The starting design is an antibody Fv, modelled with its heavy chain (HC) and light chain (LC) on either side of a loop in a filamentous hemagglutinin N-terminal domain-containing protein from Synechococcus. All structures and effects described here are computed, and none comes from a measurement.

The target: MHAQVVGSSGARNLSTQVGGTSSDAVITGGTQRGNKLFHSFSRFDIAPGSSAVFDGSGTNGVGMIFGRIETGPSKLAGPLGGRNWGGASPALMLMNPFGF

The starting Fv: VH: EVQLQESGPSLVKPSQTLSLTCSVTGDSLDIDNWSWIRKFPGNKLEYMGYIYPDGSTNYHPSLKSRISITRDTSKNQHYLQLSSVTTEDTATYYCANFQDDYWGEGTLVTVSA VL: DIVLTQSPATLSVTPGDSVSLSCRASQSVSSELHWYQQKSHESPRLLIKYASTLDSGIPSRFSGSGSGTDFTLSINSVETEDFGMYFCQQDKTETLTFGGGTKLEIK

Predicted structure:
Amino acid sequence: MHAQVVGSSGARNLSTQVGGTSSDAVITGGTQRGNKLFHSFSRFDIAPGSSAVFDGSGTNGVGMIFGRIETGPSKLAGPLGGRNWGGASPALMLMNPFGF
Amino acid sequence: EVQLQESGPSLVKPSQTLSLTCSVTGDSLDIDNWSWIRKFPGNKLEYMGYIYPDGSTNYHPSLKSRISITRDTSKNQHYLQLSSVTTEDTATYYCANFQDDYWGEGTLVTVSA
Amino acid sequence: DIVLTQSPATLSVTPGDSVSLSCRASQSVSSELHWYQQKSHESPRLLIKYASTLDSGIPSRFSGSGSGTDFTLSINSVETEDFGMYFCQQDKTETLTFGGGTKLEIK
């Protein structure tokens, strides 16, 4: 069972970092402008029994999280959430031109 | 739609600093990386480096001692400086945004005595 | 640096032919290989990203395959507008590199 969450490569990346385990991806980094945090992924899939979480450690003042996915449709068949946002609950907007 | 345009001198003498400006117009977001690429005579492409939205840079190691990429977000411009040029730096220089595949038209810079 | 070796250097074909262009990496780049087209007097244009994903607006006659070190760009039924240079580019590593290119020309 796998979360297939992969940050964009090279100059296509917005400083998105993906860690955690193959089953439980942890997303950190990104590019912040004001209260908006931007991420870019080459792939974003969550298999059943897997999860992905946006971790807010080291950020300040984020109200919205935007993520663009560059390849293939995304299947979100497991939990997707956030942690470590200091009591805030940023809105999460994933955009995939290939669909979900 | 985003448009990119390179500008600067087309002729530079050896040992001088090559300075180019990339002007960005359209609806681009100020969250993207901005890159410089050059194409040598003979159709060889070299990726020179890029600047992140936070101002940090990534340079090709062979250019690291001579290159500077900077930006002015209030003017929606980013800049290339390449010091101590030689005739081997003669090329067409492009600015680009790879995430959304925008390229400038390119500008030929000739390094000649 | 990762060296990308493209072959052949030149392909001479007639419109309607199907062709394949090769790109070989000196070490694995996983699927982080992209293909660009550059026509005469134009800027490069992205065709395929991440080995096999067509970029928006690219005709379906273009396709890409491969992973690791061996990659192929295929053009099914070449059209006259397809003649020009084709480059592969990797960004698996921090030092982004291009292949030497393949020139697709009319026979």
């Amino acid at each position: 069972m796998h979360a297939q969450v992969v940050g964009s490569s090279g100059a296509r990346n917005l400083s998105t970092q993906v860690g955690g385990t193959s089953s439980d991806a942890v997303i950190t980094g990104g590019t912040q402008r004001g209260n908006k945090l931007f991420h870019s992924f080459s792939r974003f899939d969550i298999a059943p029994g897997s999860s992905a979480v946006f971790d807010g450690s080291g950020t300040n003042g984020v109200g919205m999280i935007f993520g663009r996915i560059e390849t293939g449709p995304s299947k979100l068949a497991g939990p997707l959430g956030g942690r470590n946002w200091g009591g805030a609950s940023p809105a999460l907007m994933l955009m995939n031109p290939f669909g979900f | 739609e985003v448009q990119l345009q390179e500008s600067g001198p087309s002729l530079v003498k050896p040992s001088q600093t090559l300075s180019l400006t990339c002007s960005v117009t359209g609806d681009s977001l100020d969250i993207d990386n901005w890159s410089w690429i050059r194409k040598f005579p003979g159709n060889k492409l070299e990726y020179m480096g890029y600047i992140y939205p936070d101002g940090s840079t990534n340079y090709h190691p062979s250019l690291k001692s001579r290159i500077s990429i900077t930006r002015d977000t209030s003017k929606n411009q980013h800049y290339l400086q390449l010091s101590s040029v030689t005739t081997e730096d003669t090329a067409t220089y492009y600015c680009a945004n790879f995430q959304d595949d925008y390229w400038g038209e390119g500008t030929l810079v000739t390094v000649s005595a | 640096d990762i060296v990308l070796t493209q072959s052949p250097a030149t392909l001479s074909v007639t419109p309607g032919d199907s062709v394949s262009l090769s790109c070989r990496a000196s070490q694995s780049v996983s699927s982080e290989l992209h293909w660009y087209q550059q026509k005469s007097h134009e800027s490069p244009r992205l065709l395929i990203k991440y080995a096999s994903t067509l970029d928006s607006g690219i005709p379906s006659r273009f396709s890409g395959s491969g992973s690791g070190t061996d990659f192929t760009l295929s053009i099914n039924s070449v059209e006259t507008e397809d003649f020009g240079m084709y480059f592969c580019q990797q960004d698996k590593t921090e030092t982004l590199t291009f292949g030497g290119g393949t020139k697709l020309e009319i026979k």

Numbering is sequential along each chain, not by an antibody scheme. Binder residues carry HC or LC, and unprefixed residues are the target's.

Both chains meet the loop from Ser9 to Leu14. HC Asn33 hydrogen-bonds to its backbone, while HC Phe98, HC Gln99 and LC His34 surround Arg12. On neighboring strands, HC Asp30 forms a salt bridge with Arg33, as HC Asp100 does with Arg68. LC Tyr50 and LC Thr53 lie against a second loop, around Thr71. Each variant is compared with its parent, the best design so far.

With HC Asp32Glu + HC Tyr52His + LC Ser30Asp, computed binding goes up. HC Tyr52 only grazed Asn13 and Ser15, whereas the smaller histidine hydrogen-bonds to Ser15. Neither new acid makes a lasting contact. HC Tyr50 gains hydrogen bonds to Asn13 and the Gly10 backbone, and HC Ile31 reaches Leu14, though the LC gives up some contact with Ser9 and Arg12. A better HC fit along the loop may explain the gain, but no substitution is isolated. This variant becomes the parent.

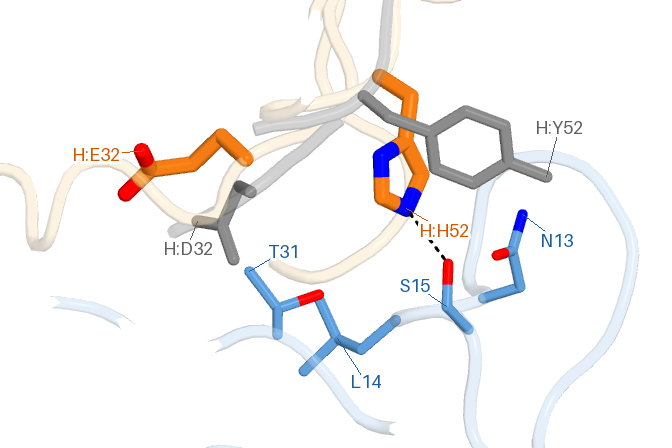
HC Tyr52His and HC Asp32Glu near Asn13, Leu14, Ser15 and Thr31, with old side chains gray, new ones orange and target residues blue. The close-ups each come from a single predicted structure, whose polar contacts are dashed; the text follows the consensus of the predictions, so the two can differ.

HC Asp30Tyr + HC Phe98Trp + LC His34Trp is predicted to diminish binding sharply. HC Tyr30 loses the salt bridge and backbone hydrogen bond with Arg33. Both tryptophans pack against Arg12, but the hydrogen bond that LC His34 makes to it in the parent disappears. The Fv shifts, and HC Asn33 and HC Tyr50 each partly release the loop backbone. Extra aromatic bulk seems a poor trade for these polar contacts, and the parent stays.

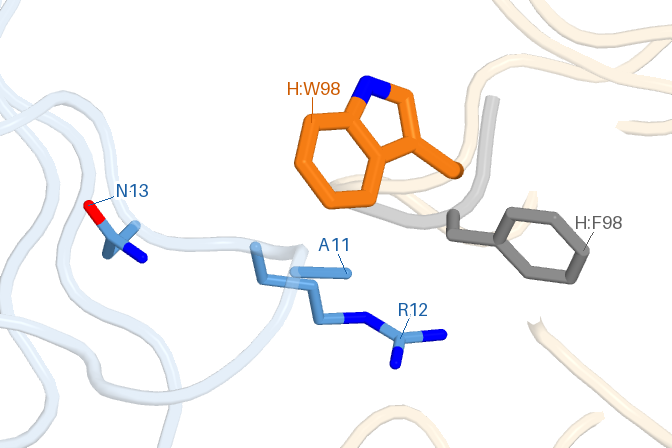
HC Phe98Trp beside Ala11, Arg12 and Asn13, with the old binder laid onto the new pose.

HC Phe98Leu + LC Thr53Arg is far inferior by the score. The variant has no reliable placement, so only the parent's contacts offer clues. Leucine removes the flat ring lying against Ala11 and Arg12, and arginine brings a long, charged side chain to where threonine touched the target's Phe98. Either could be costly.

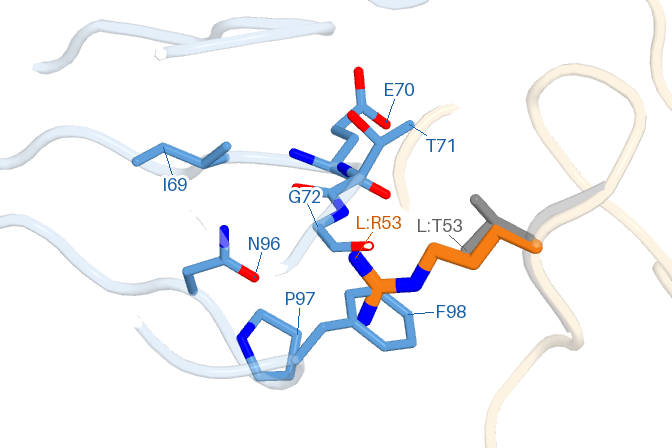
LC Thr53Arg near Glu70, Thr71, Gly72 and the target's Phe98, with the variant laid onto the parent's pose.

Computed binding goes down steeply with HC Phe98Tyr + LC His34Asn. The tyrosine keeps the packing on Ala11 and Arg12 and adds a hydrogen bond to Arg12. LC Asn34, however, hardly reaches the arginine that histidine both packed against and bonded to. HC Tyr50 also lets go of Gly10. New contacts elsewhere, including a salt bridge from HC Glu32 to Arg68, apparently cannot make up for the disturbance at the loop.

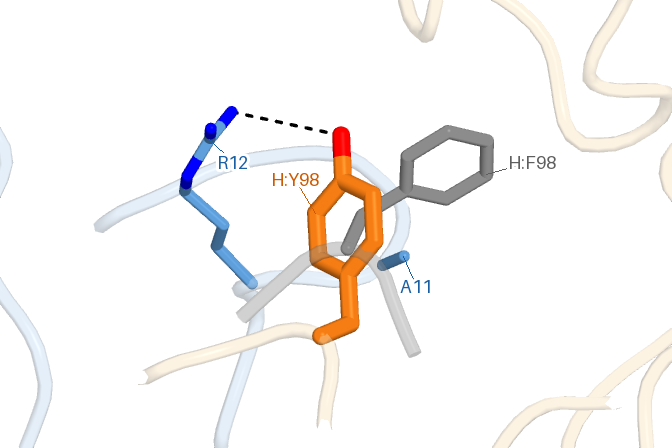
HC Phe98Tyr beside Ala11 and Arg12.

The pair HC Asp54Phe + LC Thr53Ser is predicted to be strongly deleterious, and its position on the target is uncertain. HC Asp54 only brushed Arg33, but phenylalanine removes a negative charge near that arginine. Serine lacks threonine's methyl group, leaving less to pack on the target's Phe98. Such modest contacts do not readily explain so large a drop.

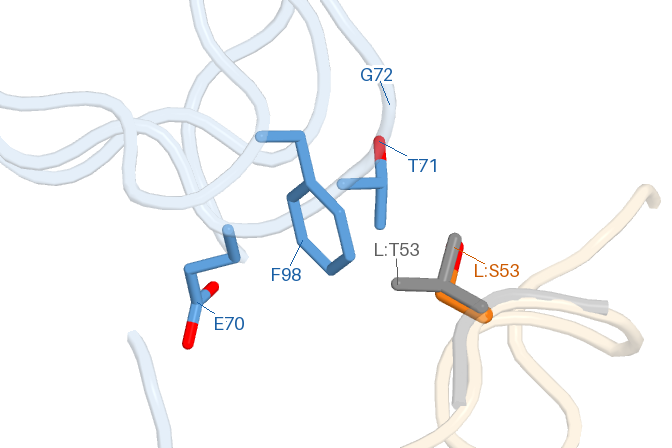
LC Thr53Ser near Glu70, Thr71, Gly72 and the target's Phe98.

HC His52Gly + HC Gln99Asn is predicted to be roughly neutral. Glycine gives up the hydrogen bond to Ser15. The shorter HC Asn99 still packs on Arg12 and now bonds to its backbone, replacing the backbone hydrogen bond between HC Gln99 and Arg68. HC Ile31, HC Asn33 and HC Tyr50 lose some loop contact. Either the Ser15 bond matters little or the asparagine compensates for it. The parent is retained.

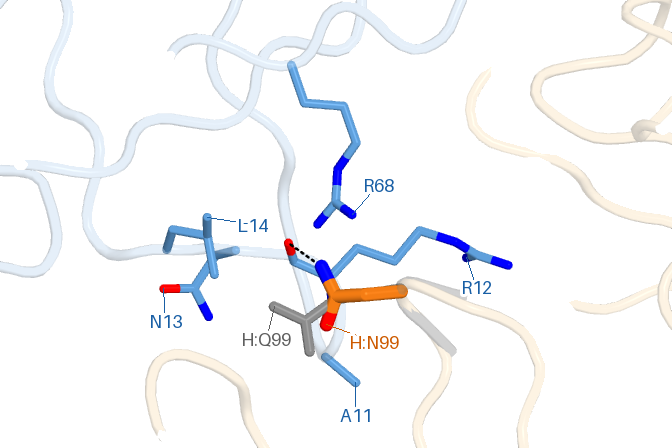
HC Gln99Asn among Ala11, Arg12, Asn13, Leu14 and Arg68.

For HC Leu29Trp + HC His52Ser, computed binding goes down by a wide margin. HC Leu29 lay just within reach of Arg33 and Phe38, and tryptophan makes no steady contact. Serine loses the Ser15 bond. The other losses match those of the neutral glycine variant, so contacts alone do not explain the gap. The bulky tryptophan may fit its own antibody loop poorly, but it is not tested alone.

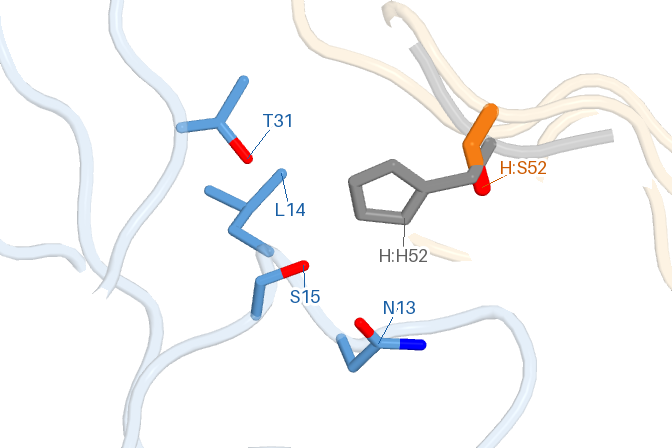
HC His52Ser near Asn13, Leu14, Ser15 and Thr31.

HC Leu29Gln + HC Tyr50Glu is predicted to diminish binding greatly, leaving no dependable pose. In the parent, HC Tyr50 covers Gly10 and Ala11 and hydrogen-bonds to Asn13 and the Gly10 backbone. Such small residues let a ring lie close to the main chain, a fit that a flexible, charged glutamate is unlikely to reproduce. Making HC Leu29 polar may add to the cost.

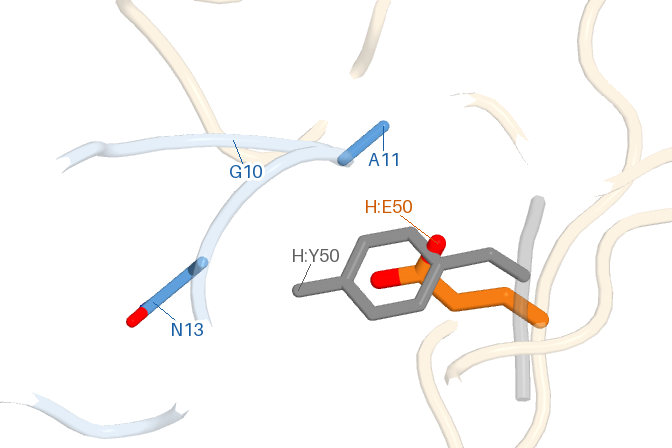
HC Tyr50Glu beside Gly10, Ala11 and Asn13.

The combination HC Ile31Val + HC Tyr50Gly + LC Tyr50Asn is much inferior by the score and cannot be placed with confidence. All three substitutions shrink a contacting side chain. Valine offers less to Leu14, Thr31 and Phe38, and glycine removes the ring over Gly10 and Ala11. Asparagine replaces a tyrosine that packed on Ser42, Glu70 and Thr71 and hydrogen-bonded to Glu70. The combined loss of surface is a likely cause.

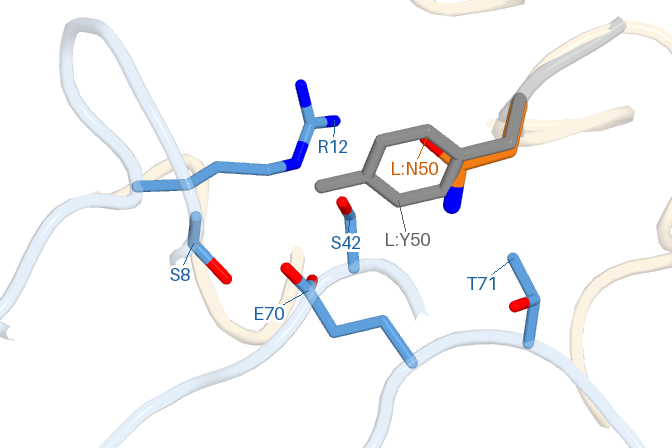
LC Tyr50Asn near Ser8, Arg12, Ser42, Glu70 and Thr71, with the variant laid onto the parent's pose.

HC His52Ser + LC Tyr50Asn is also predicted to be highly deleterious, again without a settled pose. Since HC His52 can be lost in a neutral variant, suspicion falls on the LC asparagine, which is probably too short to span Ser42, Glu70 and Thr71. Still, both substitutions appear only in variants that fall far behind, so serine is not cleared.

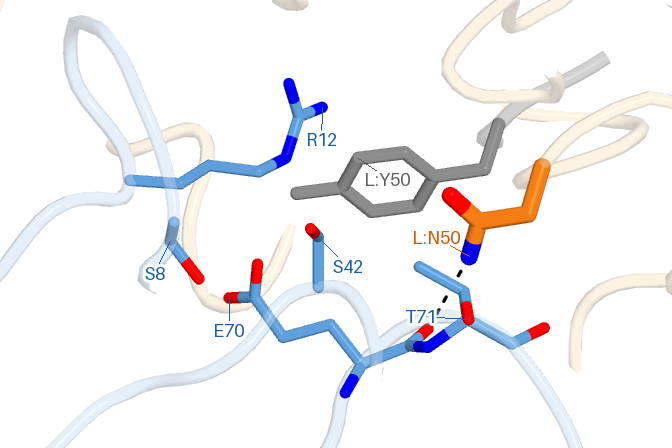
LC Tyr50Asn with Ser8, Arg12, Ser42, Glu70 and Thr71.

With HC Phe98Tyr + LC Leu96Ile, computed binding goes down heavily and the model finds no convincing placement. Both changes are conservative, but both border the central loop. Tyrosine adds a hydroxyl near Ala11 and Arg12, and isoleucine moves the branch point of a side chain resting on Gly10. This region may demand a precise shape.

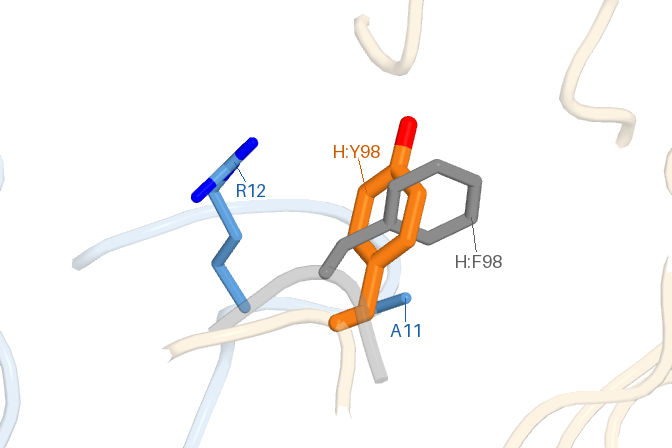
HC Phe98Tyr next to Ala11 and Arg12.

HC Gln99Met + LC Asp91His is predicted to diminish binding severely, and no trustworthy pose emerges. The parent's LC Asp91 forms a salt bridge with Arg12 and a backbone hydrogen bond with Ser9. Histidine removes that negative charge, while methionine replaces the polar amide packed against the same arginine. Arg12 plausibly needs these polar surroundings.

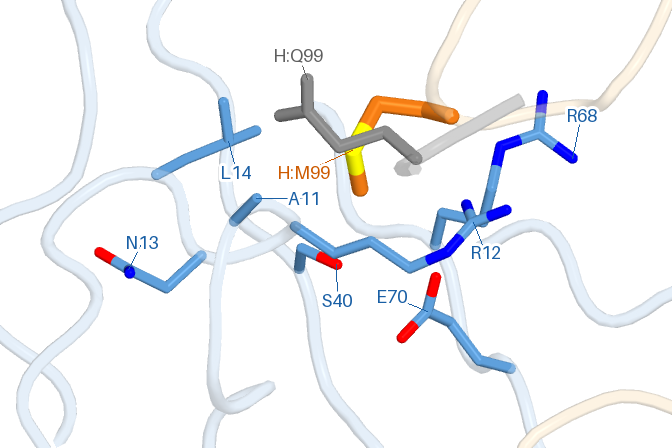
HC Gln99Met near Ala11, Arg12, Leu14, Arg68 and Glu70.

HC Asn58Tyr + LC Thr53Tyr is predicted to boost binding. LC Thr53 packed only on the target's Phe98 in the parent. Tyrosine keeps that contact, extends over Thr71 and Gly72, and hydrogen-bonds to the Gly72 backbone. A broad ring with a polar tip suits this mix of aromatic surface and accessible main chain. HC position 58 makes no steady contact before or after, so the LC change is the likelier contributor, though it is not isolated. Both are carried forward.

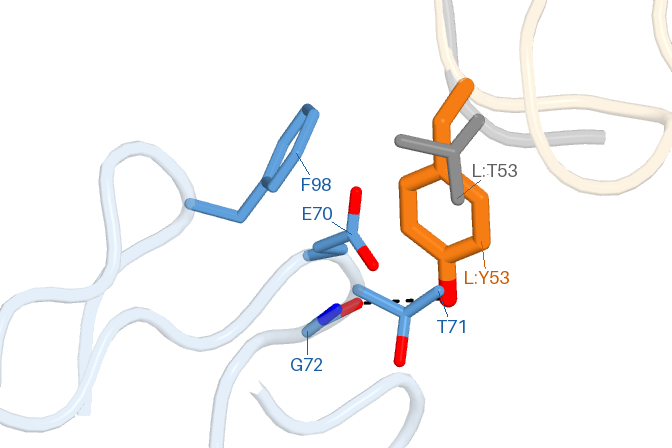
LC Thr53Tyr with Glu70, Thr71, Gly72 and the target's Phe98.

LC Ser31Asp + LC Glu94Asn is superior by the score. Neither original residue held the target. The new aspartate does not either, and the asparagine only skims Gly10 and Asn13. Elsewhere, HC Leu29 settles on Phe38 and HC His52 on Asn13, while HC Phe98 loses its packing on Arg12 and LC Asp91 its bond to Ser9. These exchanges do not clearly explain the gain. The variant becomes the new parent.

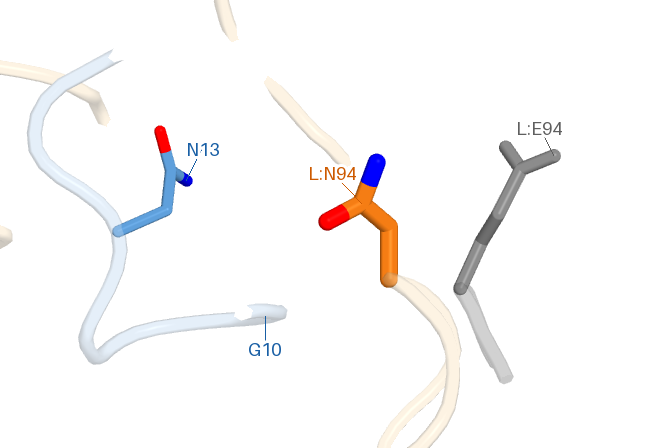
LC Glu94Asn near Gly10 and Asn13.

HC Asp30Leu + HC Ile31Tyr + LC Asp91Thr is predicted to be very deleterious, with no well-defined pose. It removes the acids paired with Arg33 and Arg12, and puts a large ring where isoleucine fitted against Leu14 and Phe38. Lost charge pairing and crowding are both plausible causes. The parent stands.

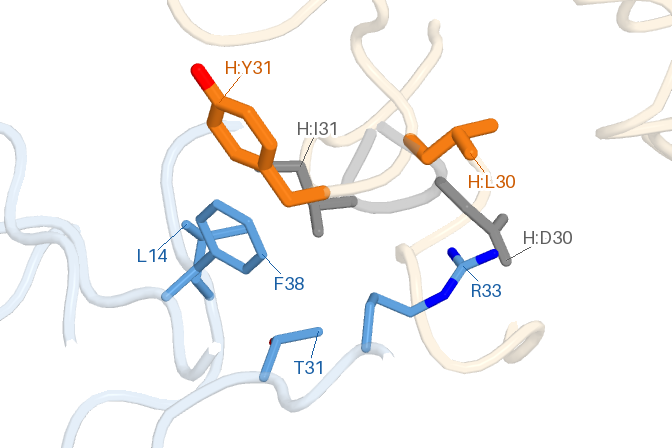
HC Ile31Tyr and HC Asp30Leu near Leu14, Thr31, Arg33 and Phe38.

The best design overall therefore carries HC Asp32Glu + HC Tyr52His + HC Asn58Tyr + LC Ser30Asp + LC Ser31Asp + LC Thr53Tyr + LC Glu94Asn. It is far superior to the start by the score, and its interface is predicted with confidence.

Its sequence: VH: EVQLQESGPSLVKPSQTLSLTCSVTGDSLDIENWSWIRKFPGNKLEYMGYIHPDGSTYYHPSLKSRISITRDTSKNQHYLQLSSVTTEDTATYYCANFQDDYWGEGTLVTVSA VL: DIVLTQSPATLSVTPGDSVSLSCRASQSVDDELHWYQQKSHESPRLLIKYASYLDSGIPSRFSGSGSGTDFTLSINSVETEDFGMYFCQQDKTNTLTFGGGTKLEIK

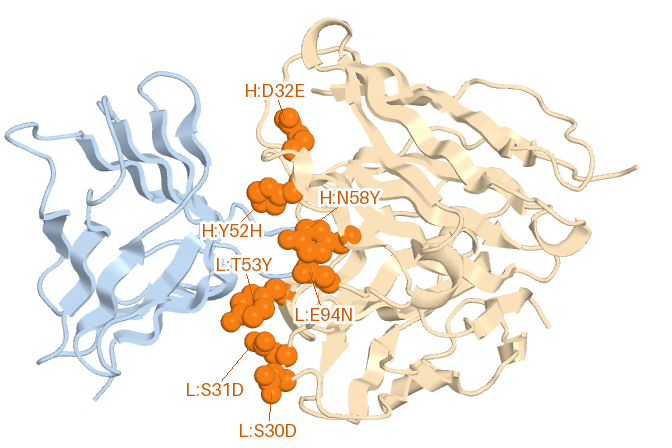
The whole final complex, with the target pale blue, the binder pale orange and side chains that differ from the start as orange spheres.

For this target, the predictions favor a close fit around the central loop. HC Tyr50 covers Gly10 and Ala11, HC Asn33 bonds to the backbone, HC Phe98 and LC Leu96 supply nonpolar packing, and LC His34 and an amide at HC position 99 flank Arg12. They also favor acids facing the arginines: HC Asp30 for Arg33, LC Asp91 for Arg12 and the untested HC Asp100 for Arg68. Aliphatic side chains at HC positions 29 and 31 suit the patch around Phe38, and tyrosines at LC positions 50 and 53 suit the stretch from Glu70 to Gly72.

Because substitutions come in groups, these preferences are inferences. The predictions argue against removing the paired acids, shrinking either chain's Tyr50, or replacing HC Phe98 or LC His34, even with similar residues. The gains come from the rim of the interface, where side chains with little or no contact change while the central residues are kept.